A hydrophobic side chain gains from leaving water, but a buried backbone amide or charge needs a new partner. A binder has to manage both at this site on a tRNA intron endonuclease catalytic domain-containing protein from Desulfurococcaceae, where nonpolar and charged residues lie together. All structures and binding effects here were computed, and however reasonable they look, none was measured.

Target sequence: MGEDRTYTVKIVAVEDGRILVEGDPYLFKDLRIGLKPPSTNNYILDIAEVAYIIYSGAGKVLDEMGRELSLEDVFARYSRSKYDWVKFSVFVDLRNRGRVARVGYSENVLLVEFGSRKFAVYVAEENSPLKSGDILVWVDKALMKGYEPVLALVDAHGDVTYYTLRTQKLEDLKV

Starting minibinder: MRRLKLRILEELAEEALRRDPGARVRAFLVDGGSFTPSPENDLVIVRPGDTVIFIEFAEREFSRRRR

In silico complex, binder last:
Amino acid sequence: MGEDRTYTVKIVAVEDGRILVEGDPYLFKDLRIGLKPPSTNNYILDIAEVAYIIYSGAGKVLDEMGRELSLEDVFARYSRSKYDWVKFSVFVDLRNRGRVARVGYSENVLLVEFGSRKFAVYVAEENSPLKSGDILVWVDKALMKGYEPVLALVDAHGDVTYYTLRTQKLEDLKV
Amino acid sequence: MRRLKLRILEELAEEALRRDPGARVRAFLVDGGSFTPSPENDLVIVRPGDTVIFIEFAEREFSRRRR
């Protein structure tokens, strides 16, 4: 029963896919979203995190002019990456599964930890082609950062399927 | 589709790679998804020099917690 509290978050600036907001620190702590730079009282959110505020019903989001944004408005006006909508879909799905997804180190990756395991979840749509070379880069980067690489595939119905990724370069075999 | 078939494919891929340094990246989807070879993935011959990507369903890791 969290419906007694409805927070208001205001977008104050947008830079390089980062959304600077004003809002109650309790909201960001409760939802486990955002970064607070030590030199400011504002929070930095990813577009998926802004959308999650609306989706979860925890608050409403205002644009820089104070106008309330719908979930659709957030993506229509602030999306800059082809991954933004699918990343949000996976963000929601992981949290609905009880896994606290956090925004990751690239525009198409979410991070989740459970138990002693850490996962880098790369997001993709079912209808978008996947290039094997891109997957190789994703696997290498995840492993370099100490994460197990995962692919999250979102279908046309919004259902998410998760796959582990592993690579093997056969050139390294000995005779 | 079992991981046993995937392991067999790994062995074939390893043998093929010893023969051809001009390899390309290959990707195999073990479970359902947006692009999948036939359910008979063990019929696909991996060429020497290929890098093989294995895509396996992560049911155990990402299953939902239920009562």

The model could not place this starting design reliably. Below, positions up to 67 are the binder's, and all higher numbers are the target's.

## Trial 1: E61D, F62Y

The loop substitutions E61D and F62Y made binding less likely, by the model. One shortened an acid and the other added a ring hydroxyl, but neither design had a dependable pose to explain the decline.

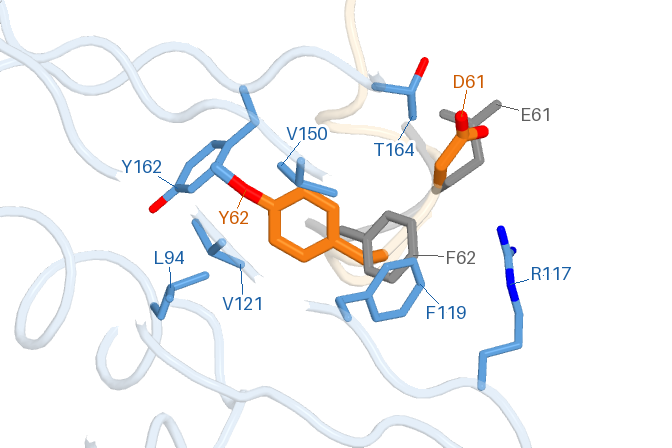
F62Y and E61D near target Arg117, Phe119 and Tyr162, with the old binder laid onto the new pose; old side chains are gray, new ones orange and target residues blue. These views use one predicted model apiece and draw its polar contacts as dashes; the text counts only contacts that most of the models share.

## Trial 2: G32D, S63R

With G32D and S63R, predicted affinity was about the same. Adding these loop charges left the placement uncertain, and the starting design remained the running best.

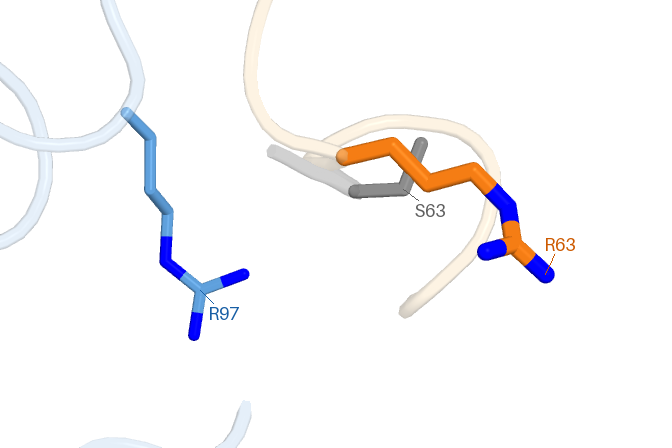
S63R with target Arg97.

## Trial 3: R18K, I53E, E61Q, S63Y

R18K, I53E, E61Q and S63Y together were disfavored by the calculation. Charging a hydrophobic position in the third strand may have been costly, but without a reliable pose that was only a guess.

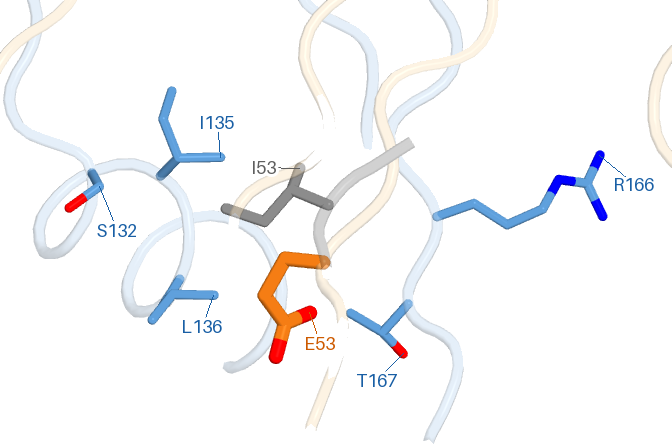
I53E with target Ser132, Ile135 and Leu136.

## Trial 4: E14R, P48T

Combining E14R and P48T made the design far more likely to bind, by the model, and it became the running best. A definite pose emerged, with Thr48, in the second strand, resting against target Ser132 and hydrogen bonding to it. Threonine supplies a hydroxyl and a backbone NH that proline lacks, which plausibly suited this polar spot. Arg14, in the helix, made no consistent target contact, though an indirect contribution could not be excluded.

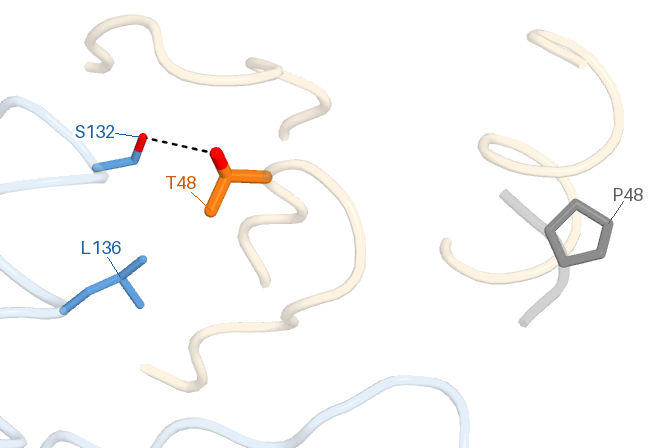
P48T with target Ser132 and Leu136, the old binder laid onto the new pose.

## Trial 5: G33N, E61L

G33N with E61L was expected to hurt. Asn33 kept glycine's backbone hydrogen bonds to target Ser132. Leu61 lay against Phe119 and Val150 but gave up the glutamate's salt bridge to Arg117. The backbones of binder Pro39 and Asn41 also lost their bonds to Tyr163, and these losses may have outweighed gains elsewhere, including a salt bridge from Asp50 to Lys169.

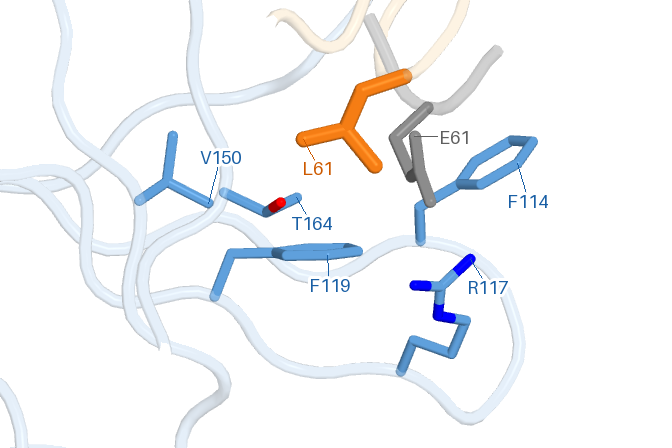
E61L with target Arg117, Phe119 and Val150.

## Trial 6: G33H, A58L

The variant carrying G33H and A58L was expected to be a weaker binder. His33 only grazed target Ser132, losing the backbone bonds that both glycine and asparagine had made. Leu58 kept its backbone bond to Tyr162 and added contact with Val150 and Thr164, but binder Phe62 lost Val150. The larger side chains may have displaced useful contacts in both loops.

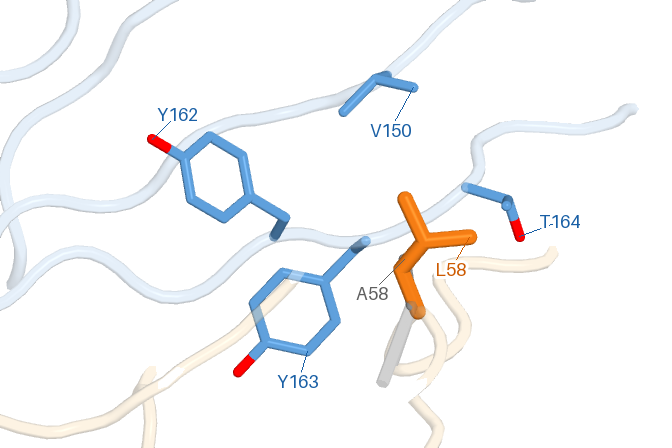
A58L with target Val150, Tyr162, Tyr163 and Thr164.

## Trial 7: L12V, S34N, P39L, D50K

Predicted affinity was lower after L12V, S34N, P39L and D50K. The shorter Val12 scarcely reached target Leu173. Asn34 settled against Pro129 and Leu130, and Lys50 kept the backbone bond to Leu170. Leu39 touched more surface than proline had and bonded to Glu126, yet positions 39 and 41 both lost their backbone bonds to Tyr163. Broader contact apparently did not compensate.

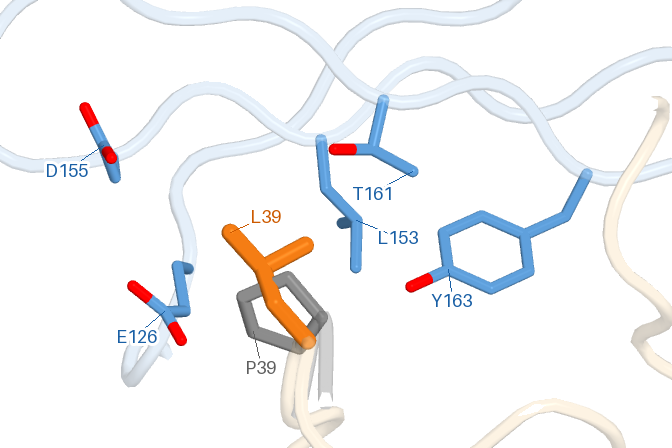
P39L with target Glu126, Leu153, Asp155, Thr161 and Tyr163.

## Trial 8: T51V, F57R

T51V and F57R, both in the third strand, were favored by the calculation and entered the running best. Val51 only brushed target Leu136 and Thr167, whereas threonine had sat against Thr167. Arg57 retained phenylalanine's contact with Tyr163 but not Thr161, and Pro39 lost its bond to Tyr163. The contacts did not explain the gain; valine's preference for strands may have contributed.

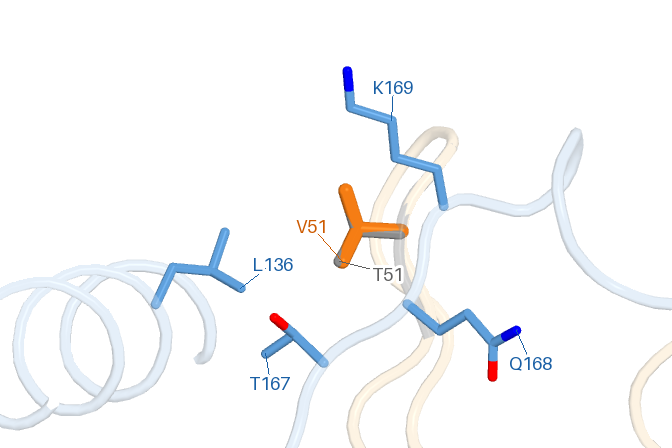
T51V with target Leu136, Thr167, Gln168 and Lys169.

## Trial 9: S38P, E56Y

S38P and E56Y left the design less likely to bind, by the model. Tyr56 kept the backbone pairing with target Thr164, lost a further bond to it, and gained contact and a hydrogen bond with Arg166. Pro38 lost serine's backbone bond to Tyr163, as did neighboring Asn41. Proline has no amide hydrogen and restricts the backbone, so it may have distorted this loop.

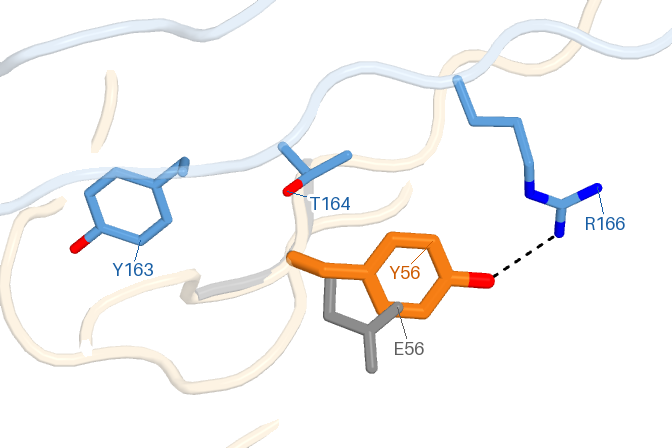
E56Y with target Tyr163, Thr164 and Arg166.

## Trial 10: S38R, E40G, N41D, R47I

Together, S38R, E40G, N41D and R47I were expected to help, and all were carried forward. Arg38 and Asp41 preserved the backbone bonds to target Tyr163, while Gly40 came into faint contact with it. Pro39 regained its own bond there and met Leu153. Ile47 offered Leu170 a fully nonpolar partner in place of arginine, and binder Lys5 joined that contact, although Leu12 left Leu173 and Ile53 left Ser132. A better-seated loop or better hydrophobic matching could explain the gain.

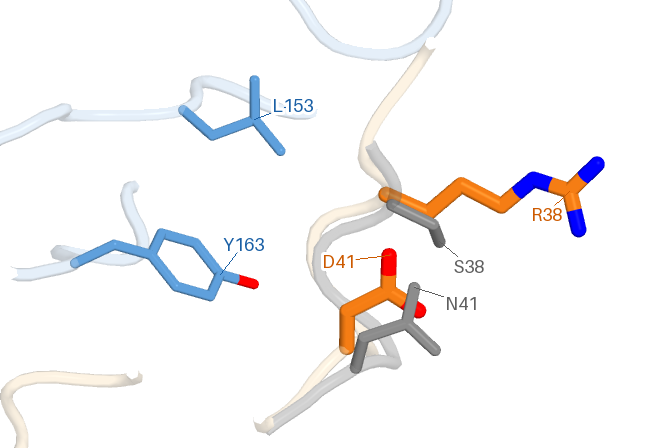
S38R and N41D with target Leu153 and Tyr163.

## Trial 11: F54W, R65Q

F54W and R65Q left predicted affinity essentially unchanged, so neither was kept. Trp54 preserved the backbone pairing and side-chain contact with target Arg166, adding a hydrogen bond to Gln168. Gln65 removed a positive charge from beside Arg99, but lost contact with that residue and the bond to Gly98's backbone. Gains and losses may have cancelled.

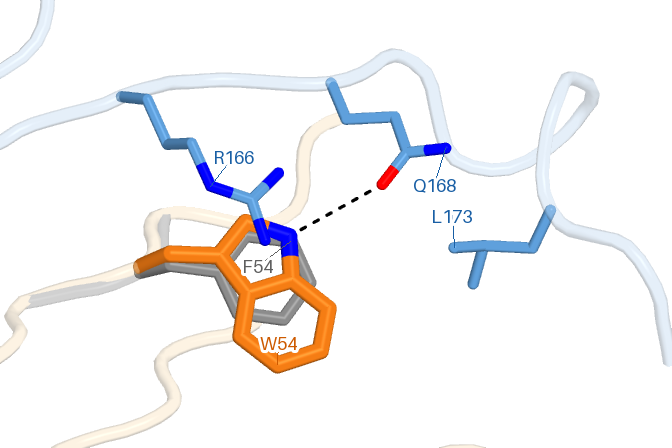
F54W with target Arg166, Gln168 and Leu173.

## Trial 12: E56N, E61Q

The calculation was about indifferent to E56N and E61Q, and the running best stood. Asn56 kept the backbone bonds to target Thr164. Gln61 lost the Arg117 salt bridge, and Phe62 lost contact with Val121. That salt bridge therefore looked dispensable here, suggesting that its loss alone might not explain trial 5.

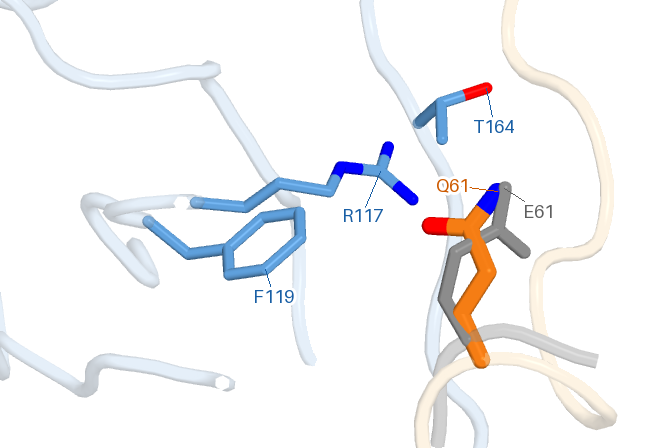
E61Q with target Arg117, Phe119 and Thr164.

## Trial 13: D42V, I47Q, F62S, R64Q

D42V, I47Q, F62S and R64Q gave what was expected to be a weaker binder. Val42 still skimmed target Tyr163, and Gln47 still met Leu170. Phe62 had lain against Leu94, Phe119, Val121, Val150 and Tyr162, with its backbone bonded to Arg97; serine kept none of this. Gln64 lost arginine's contacts with Asn96 and Arg97, and the Glu61 salt bridge went too. Vacating the hydrophobic pocket was a likely cost, though it was not tested alone.

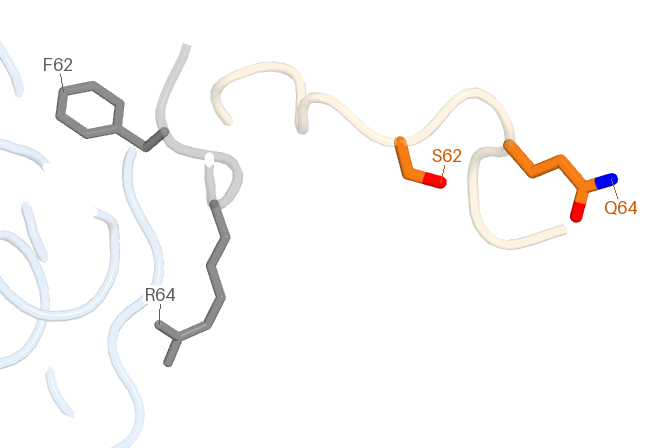
F62S and R64Q, with the old binder laid onto the new pose and no target residue close enough to draw.

## Trial 14: G40S, D41R, V51A, E61N

The set G40S, D41R, V51A and E61N was disfavored by the calculation. Ser40 gained a backbone bond to target Tyr163, but positions 38, 39 and 41 lost theirs. Ala51 kept Leu136 and lost Thr167. Asn61 exchanged the Arg117 salt bridge for a hydrogen bond and lay against Phe114 and Phe119. Despite a new backbone bond from Pro37 to Asn127, the rearranged loop may have fitted less well.

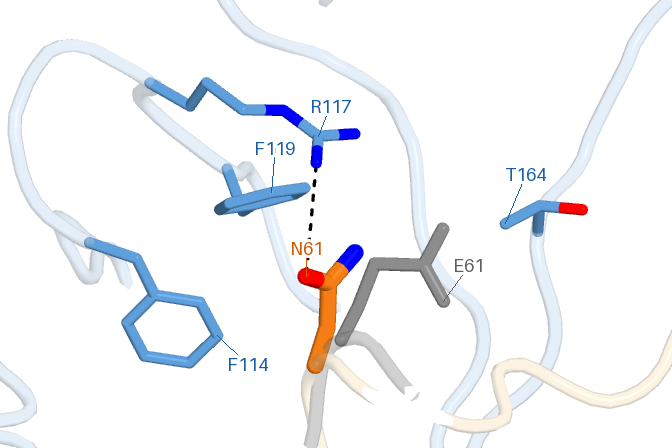
E61N with target Phe114, Arg117, Phe119 and Thr164.

## Trial 15: K5W, I47Y, F62V, R65Y

Predicted affinity was far lower with K5W, I47Y, F62V and R65Y. Trp5 still met target Leu170, but Tyr47 and Val52 no longer did. Val62, though hydrophobic, only grazed Leu94 and Tyr162, suggesting that the pocket needed size as well. Tyr65 lost Gly98 and Arg99, while Arg64's bond to Asn96 and the Glu61 salt bridge disappeared. Weakening both hydrophobic regions at once could explain the large drop.

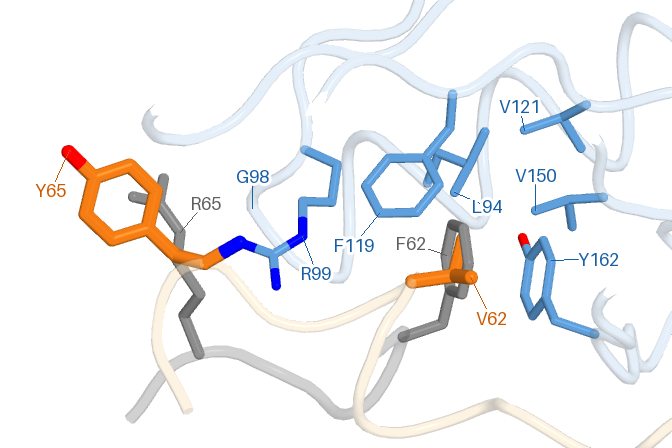
F62V and R65Y with target Leu94, Gly98, Arg99, Phe119, Val121, Val150 and Tyr162.

## What the target wants

The best design came from trial 10 and carried E14R, S38R, E40G, N41D, R47I, P48T, T51V and F57R. It had a confidently modelled interface and was expected to be a far stronger binder than the start.

Final sequence: MRRLKLRILEELAREALRRDPGARVRAFLVDGGSFTPRPGDDLVIVITGDVVIFIERAEREFSRRRR

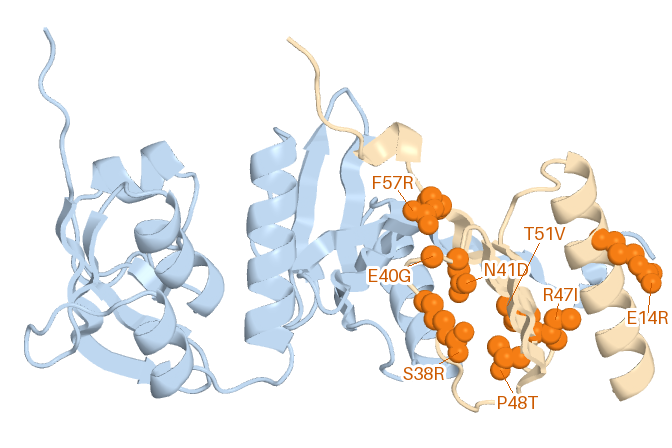
The whole final complex, target pale blue and binder pale orange, with side chains that differ from the start as orange spheres.

The predictions favored an interface built on backbone pairing, with binder positions 52, 54, 56 and 58 bonded to target Gln168, Arg166, Thr164 and Tyr162. Side chains at 54 and 56 had some freedom. Nonpolar residues flanked this pairing: Ile8, Ile47 and Val52 at Leu170, Val51 and Ile53 at Leu136, and Ile55 at Tyr163 and Leu165. The favored design also placed a small polar threonine at 48 beside Ser132, and a large hydrophobic phenylalanine at 62 in the pocket lined by Leu94, Phe119, Val121, Val150 and Tyr162.

In the loops, the predictions favored backbone bonds from Gly33 to Ser132, Phe35 to Leu130, and positions 38, 39 and 41 to Tyr163. They argued against shrinking residue 62, adding bulk at 33 and 58, placing proline at 38, or trading those backbone bonds for extra surface contact. Because every substitution had companions, these preferences remained inferences from combinations.